# Design review: a helical minibinder for ribosomal protein bS20

The starting design is a 71-residue minibinder of two helices joined by an acidic loop. It lies along the lysine- and arginine-rich helices of its target, small ribosomal subunit protein bS20 from Wolbachia sp. subsp. Brugia malayi.

Target sequence: MVNHKNVKKMIKAIAKRTLINKMRKSKTRTAIRKLVDIIKSGNKENVTPAFRSAESNLHKCVSKGVIHKNTAARKISRLNAKVKALMTA

Starting design: SEAHLDFLLGKLEEGLKVQEKFDAYEDVFFGDPYDDGGMSEEEKEELFEEMEKIEKEFTSRMLEVLKLLDQ

Predicted structure:
């Protein structure tokens, strides 16, 4: 059944939801890249706040169903290993 | 009208297909290939640049859909 108002509302909701979810993933990618850059520079002072930010963004993506829990957990574990390596060098 | 709705649905579908292409790149970025799979720094930069290009296209298409709905 075609209800023009309901179809328009559905299109709008899909477009807004996918855009919001994409922006969440984009924020997360940016936070991860910023952390990687801080690790490469050897900046021990700023690495812990940057890691916390990346971790928080990854957890938000999991809670919103945008990234699988296992994907986020593996990424956090690998980033944490890089942070530990920096802090003990 | 039904023709207008079909046009909007087509535009939405085009944007969702762009997202499907992007999802494959995200699997690489968040997965083992990016971190432990032997990607060079050049390959990592290229991946990030490609993801940014596709993300801009996706955003542009979805904003167009929202704009057309207001007409």
């Amino acid at each position: 059944m075609v209800n023009h108002k309901n179809v328009k509302k559905m299109i709008k909701a899909i477009a807004k939801r996918t855009l919001i979810n994409k922006m969440r993933k984009s924020k997360t990618r940016t936070a991860i890249r910023k952390l990687v850059d801080i690790i490469k520079s050897g900046n021990k002072e700023n690495v812990t706040p940057a890691f916390r930010s990346a971790e928080s963004n990854l957890h938000k993506c999991v809670s919103k169903g945008v990234i699988h829990k296992n994907t986020a957990a593996r990424k956090i574990s690998r980033l944490n290993a890089k942070v530990k390596a920096l802090m003990t060098a | 009208s039904e023709a207008h709705l079909d046009f909007l649905l087509g535009k939405l579908e085009e944007g969702l297909k762009v997202q499907e292409k992007f999802d494959a790149y995200e699997d690489v970025f968040f997965g083992d290939p990016y971190d432990d799979g032997g990607m060079s720094e050049e390959e990592k930069e290229e991946l990030f640049e490609e993801m940014e290009k596709i993300e801009k296209e996706f955003t542009s298409r979805m904003l167009e859909v929202l704009k057309l709905l207001d007409q």

All structures and binding effects described here are computed, not measured in a laboratory.

Leucines from both binder helices gather around target Ile11, Ile14 and Ala15. Further along, acidic binder residues meet target Lys25, Arg29 and Arg33. Binder Phe29 and Phe30, at the end of helix 1, reach a patch that includes target Ile32, Leu58 and Ile67, while the loop's aspartates pair with target Arg74, Lys75 and Arg78.

Each variant is made from, and compared with, the best design so far, called the template.

## 1. E26S

Binder Glu26, in helix 1, lies against target Lys25 and forms salt bridges with it and Arg29. If the binder is mutated by E26S, it is predicted to bind the target more strongly. Ser26 only grazes Lys25, but binder Gln19, Phe22 and Glu55 gain contacts with target Thr18, Lys25 and Lys22, respectively, while binder Leu12 leaves target Ala15 and binder Phe30 leaves target Thr71. A smaller side chain may let the helices settle more favorably. This variant becomes the template.

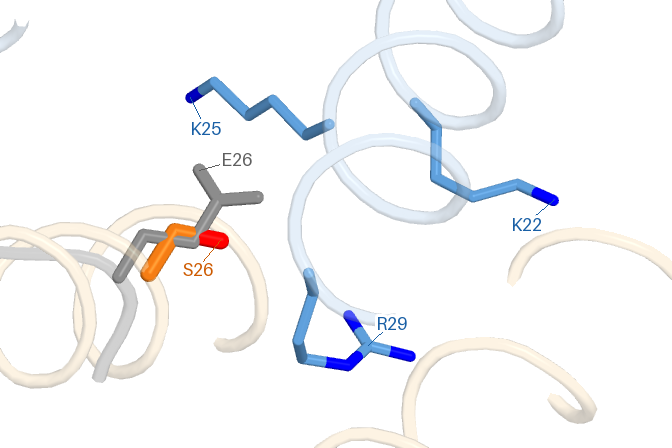
E26S beside target Lys22, Lys25 and Arg29, with the old side chain gray, the new one orange and the target's residues blue. Only one of the repeated predictions is pictured each time, with dashes for its possible hydrogen bonds; the text follows the consensus of the predictions, so the two can differ.

## 2. E45I

Binder Glu45, in helix 2, forms a salt bridge with target Arg33. With E45I, predicted binding is essentially unaffected. Ile45 finds no lasting partner on the target, which suggests that the bridge contributes little. The template keeps Glu45.

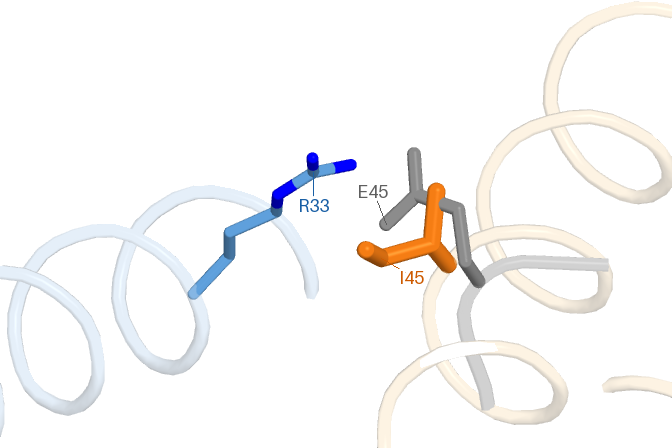
E45I with target Arg33.

## 3. M62H

In helix 2, binder Met62 rests against target Ala15 and Leu19. Under M62H, the modelled affinity moves downward. His62 keeps those neighbors and adds target Thr18, while binder Leu63 replaces Phe58 against target Leu19. A polar ring probably suits this nonpolar surface less well than flexible methionine, which stays.

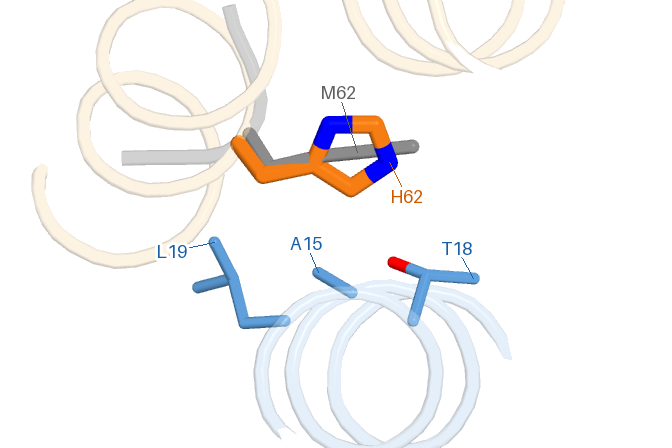
M62H with target Ala15, Thr18 and Leu19.

## 4. E41D

Binder Glu41, early in helix 2, pairs with target Lys40. If the binder carries E41D, it is expected to bind about as strongly. The shorter Asp41 hardly reaches the lysine, so this salt bridge appears dispensable. The template is unchanged.

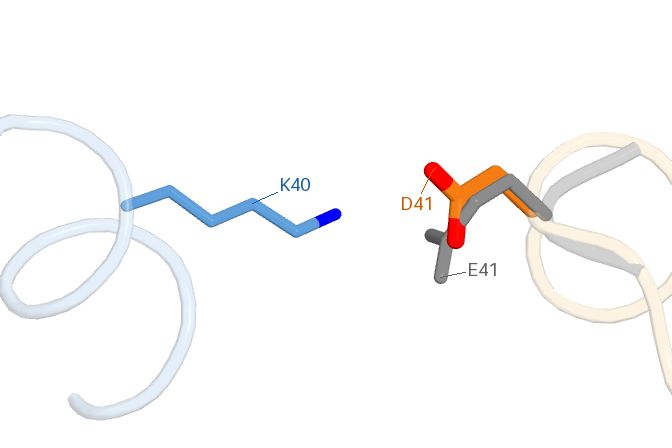
E41D with target Lys40.

## 5. F29P

Binder Phe29 lays its ring against target Arg29 and Ile32, and its backbone hydrogen-bonds to target Lys75. With F29P, predicted binding suffers severely. The variant has no reliably modelled placement, so its contacts cannot be read. Proline removes the aromatic ring and may also distort the end of helix 1. Phe29 stays.

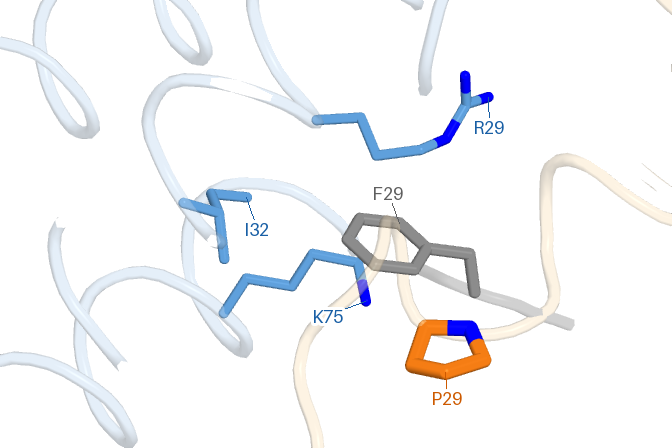
F29P with target Arg29, Ile32 and Lys75.

## 6. E55D

Binder Glu55, midway along helix 2, forms salt bridges with target Lys22 and Arg29 and a hydrogen bond with target Ser26. Under E55D, the computed affinity moves upward. Asp55 retains all these partners, and binder Glu52 gains a bridge to Arg29. The shorter side chain may hold the same network while bringing its neighbor within reach. E55D joins E26S in the template.

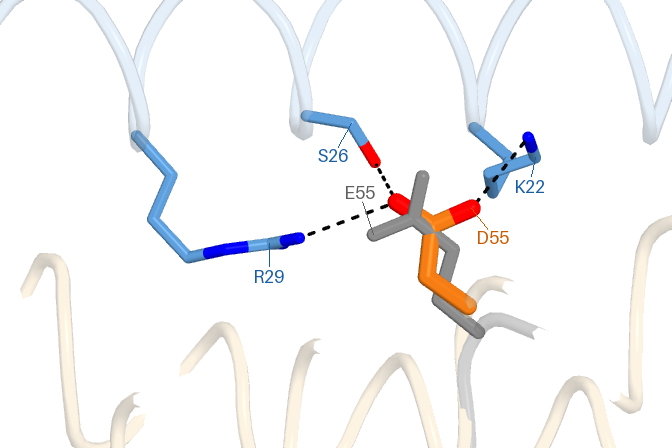
E55D with target Lys22, Ser26 and Arg29.

## 7. E2D

Binder Glu2, at the start of helix 1, only brushes target His4. If the binder is mutated by E2D, it is predicted to bind about as strongly. Asp2 hydrogen-bonds to that histidine, but a bond so near the chain end may be too exposed to matter. The template keeps Glu2.

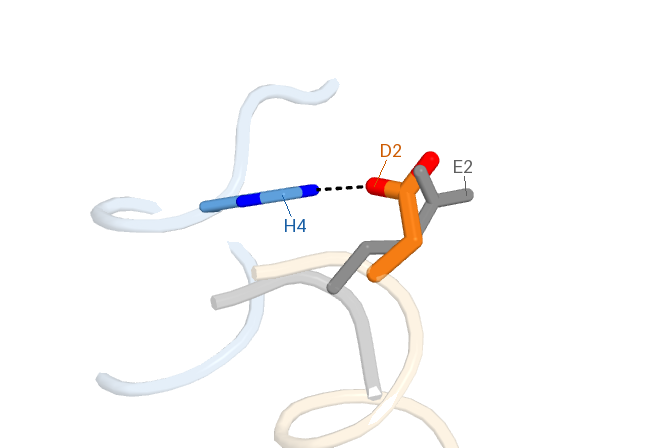
E2D with target His4.

## 8. F30Q

Binder Phe30 nestles among target Lys25, Thr28, Ile32, Leu58 and Ile67. With F30Q, modelled binding suffers greatly. Gln30 leaves this pocket and makes only glancing contact with target Arg74, Lys75 and Arg78. The pose shifts, and binder Phe29 loses target Arg29. A polar amide is probably a poor substitute for a ring in so hydrophobic a site, and Phe30 is retained.

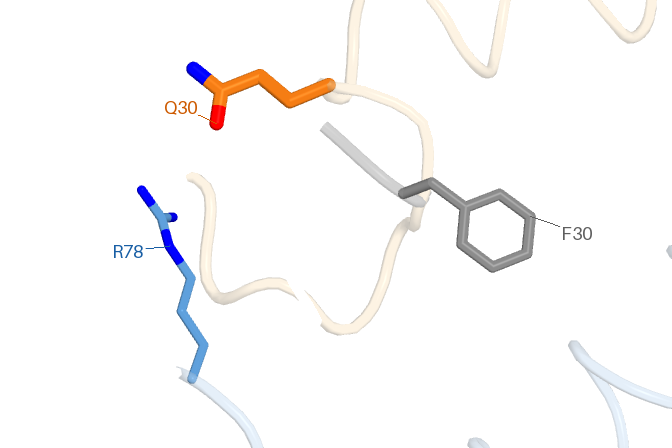
F30Q with target Arg78, the old binder laid onto the new pose.

## 9. H4E

The binder's own His4, in helix 1, makes marginal contact with target Lys8. Under H4E, the predicted affinity hardly moves. Glu4 forms a salt bridge with that lysine, and binder Leu8 also meets it. Competition from water may offset the new pairing, and the mutation is not carried forward.

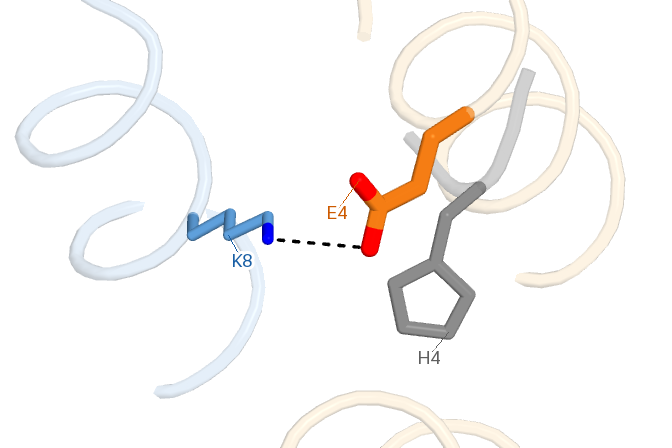
Binder mutation H4E with target Lys8.

## 10. E2Y

This variant returns to binder Glu2 and its faint contact with target His4. If the binder carries E2Y, it is expected to bind much as before. Tyr2 lies against the histidine, and binder Leu8 meets target Lys8. Since neither aspartate nor tyrosine makes a clear difference, the position seems peripheral. Glu2 remains.

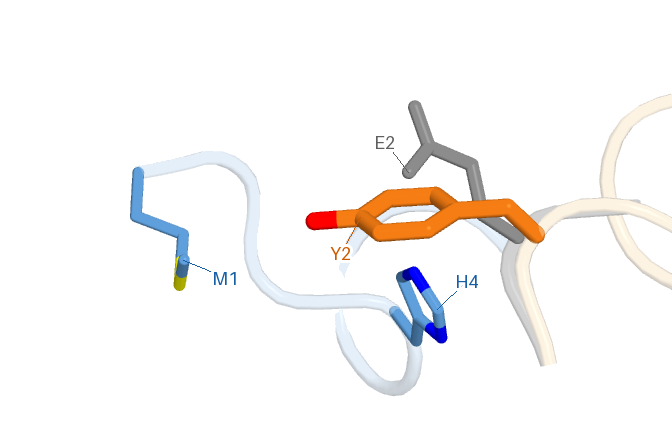
E2Y with target Met1 and His4.

## 11. L66V

Binder Leu66, late in helix 2, spans target Lys12, Ala15 and Lys16. With L66V, computed binding suffers. Val66 reaches only Lys16, and new contacts from binder Leu8, Leu63 and Val65 do not compensate. Valine's shorter reach and lower helix propensity are both plausible causes. The template keeps Leu66.

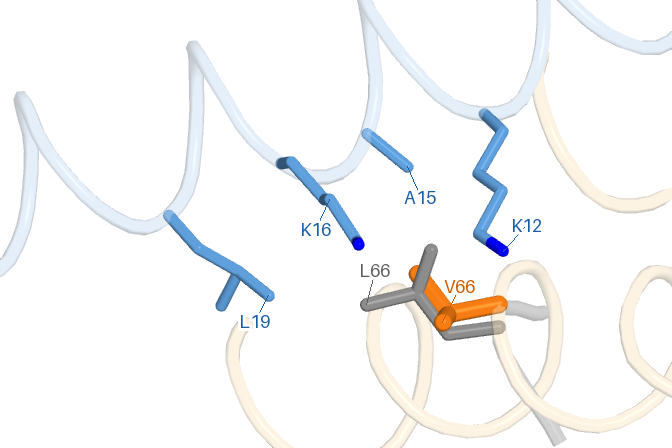
L66V with target Lys12, Ala15, Lys16 and Leu19.

## 12. F22L

Binder Phe22, in helix 1, leans on target Lys22 and Lys25. Under F22L, the modelled affinity stays about level. Leu22 holds only Lys22, and binder Phe30 also loses Lys25. A medium-sized nonpolar side chain appears sufficient here, though the template retains Phe22.

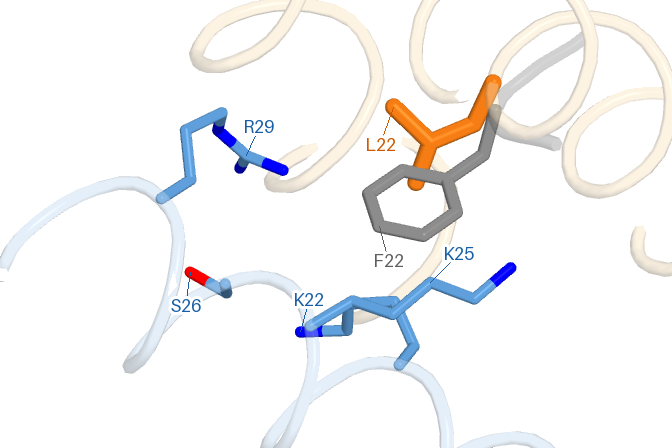
F22L with target Lys22, Lys25, Ser26 and Arg29.

## 13. D55Q

Binder Asp55 bridges target Lys22 and Arg29 and hydrogen-bonds to target Ser26. If the binder is mutated by D55Q, it is predicted to bind far less strongly. Gln55 still touches Lys22 and Ser26, but the position's salt bridges and hydrogen bond vanish, as does the bond from binder Thr59 to Lys22. A new bridge from binder Asp23 to that lysine does not rescue it. Glutamine is close in size to the earlier glutamate, which held the network, so charge is the likely requirement. Asp55 stays.

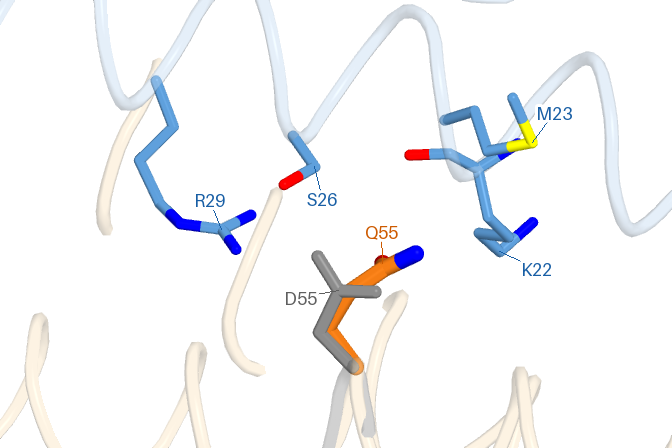
D55Q with target Lys22, Met23, Ser26 and Arg29.

## 14. L69A

Binder Leu69, near the end of helix 2, touches target Lys8, Ile11 and Lys12. With L69A, predicted binding is largely unaffected. Ala69 loses Ile11, keeps Lys12 and makes a backbone hydrogen bond to Lys8, while binder Asp70 gains a salt bridge to Lys12. These polar contacts may balance the lost packing. The template is unchanged.

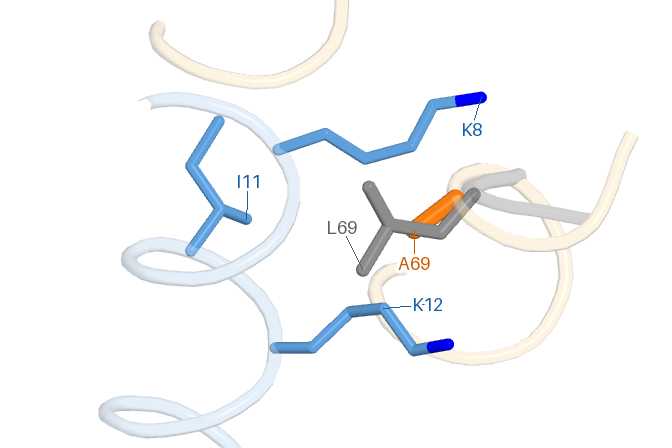
L69A with target Lys8, Ile11 and Lys12.

## 15. L12R

Binder Leu12, in helix 1, sits against target Ile11 and Ile14. Under L12R, the computed affinity moves sharply downward. No trustworthy bound arrangement emerges. The likely difficulty is a long, positively charged side chain on a hydrophobic patch of an already basic target. Leu12 is kept.

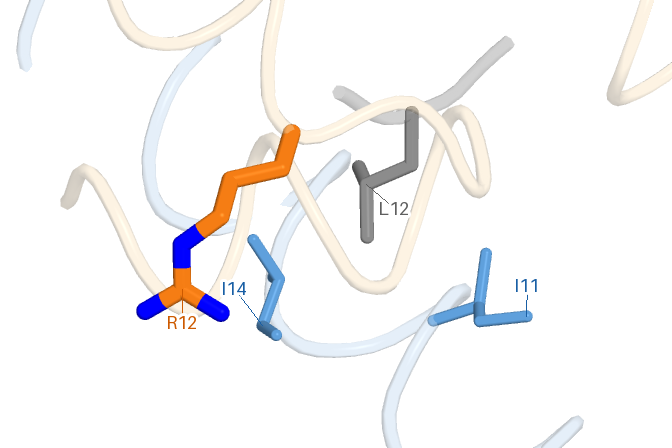
L12R with target Ile11 and Ile14, the variant laid onto the earlier design's pose.

## 16. F29H

Binder Phe29 covers target Arg29 and Ile32, with its backbone bonded to target Lys75. If the binder carries F29H, it is expected to bind much less strongly. His29 merely skims Lys75. In the loop, binder Asp32 and Asp36 lose their bridges to the target's Arg74 and Arg78 patch, and binder Pro33 and Tyr34 meet target Val36. Together with F29P, this suggests that a large hydrophobic ring anchors the region. Phe29 remains.

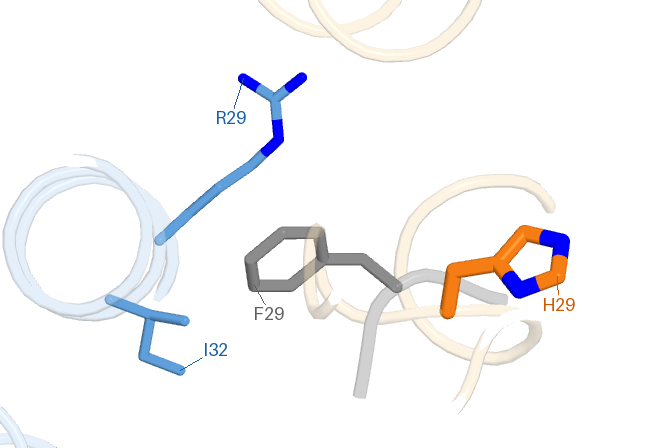
F29H with target Arg29 and Ile32.

## 17. E45D

Binder Glu45 still pairs with target Arg33 in the template. With E45D, modelled binding is little changed. Asp45 preserves the salt bridge, but isoleucine drops it at no evident cost, so the position appears tolerant either way. Glu45 stays.

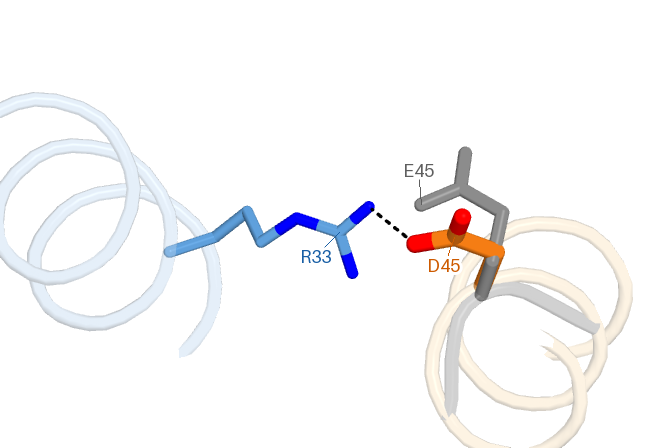
E45D with target Arg33.

## 18. F58L

Binder Phe58, in helix 2, rests on target Thr18 and Lys22. Under F58L, the predicted affinity moves upward. The new leucine keeps these partners. Target Thr18 gains a hydrogen bond from binder Gln19 and contact with binder Met62, and binder Leu63 reaches target Leu19. Less bulk probably lets the surrounding residues close in. F58L enters the template.

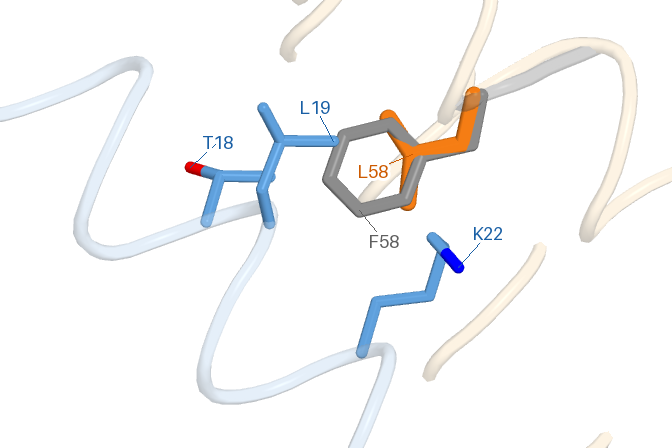
F58L with target Thr18, Leu19 and Lys22.

## 19. L66F

Binder Leu66 lies across target Lys12, Ala15 and Lys16. If the binder is mutated by L66F, it is predicted to bind about as strongly. Phe66 keeps these contacts and adds target Leu19, but binder Leu63 loses that residue and binder Gln19 loses its hydrogen bond to target Thr18. Taken with L66V, this suggests that the site needs leucine's reach and gains nothing from more bulk. Leu66 is retained.

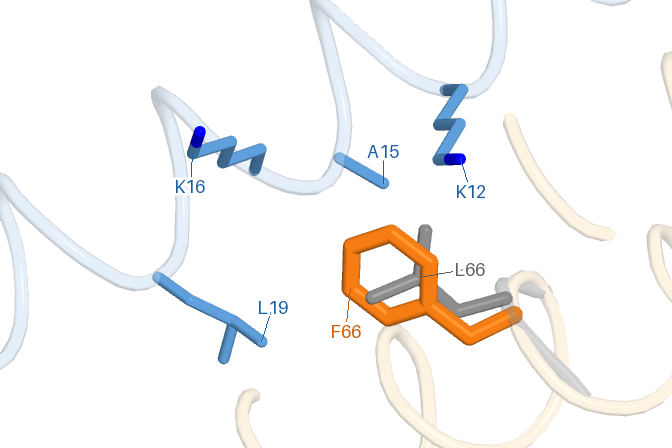
L66F with target Lys12, Ala15, Lys16 and Leu19.

## The best design

The best design is variant 18, which combines E26S, E55D and F58L. It is predicted to bind far better than the starting design, and its interface is modelled with confidence.

Final sequence: SEAHLDFLLGKLEEGLKVQEKFDAYSDVFFGDPYDDGGMSEEEKEELFEEMEKIDKELTSRMLEVLKLLDQ

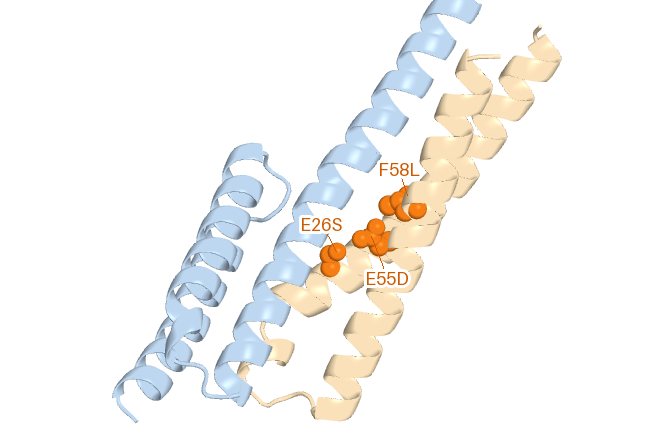
The whole final complex, with the target pale blue, the binder pale orange and the side chains changed by E26S, E55D and F58L as orange spheres.

## What this target wants from a binder

The predictions favor hydrophobic anchors at both ends of the interface. At one end, binder Phe29 covers target Arg29 and Ile32, and binder Phe30 fills the pocket lined by target Ile32, Leu58 and Ile67. At the other, binder Leu12 meets target Ile11 and Ile14, supported by long nonpolar side chains at binder positions 62 and 66 around target Ala15.

Between the anchors, they favor a negative charge at binder position 55, preferably aspartate, facing target Lys22, Ser26 and Arg29. Compact side chains suit the nearby binder positions, with serine preferred to glutamate at 26 and leucine to phenylalanine at 58. Binder positions 2, 4, 22, 41, 45 and 69 tolerate the substitutions tried, and adding or removing a peripheral salt bridge has little predicted effect.

The changes to avoid, on these predictions, are polar or charged residues at binder positions 12, 29, 30 and 62, proline at 29, a neutral amide at 55, and a side chain as short as valine at 66.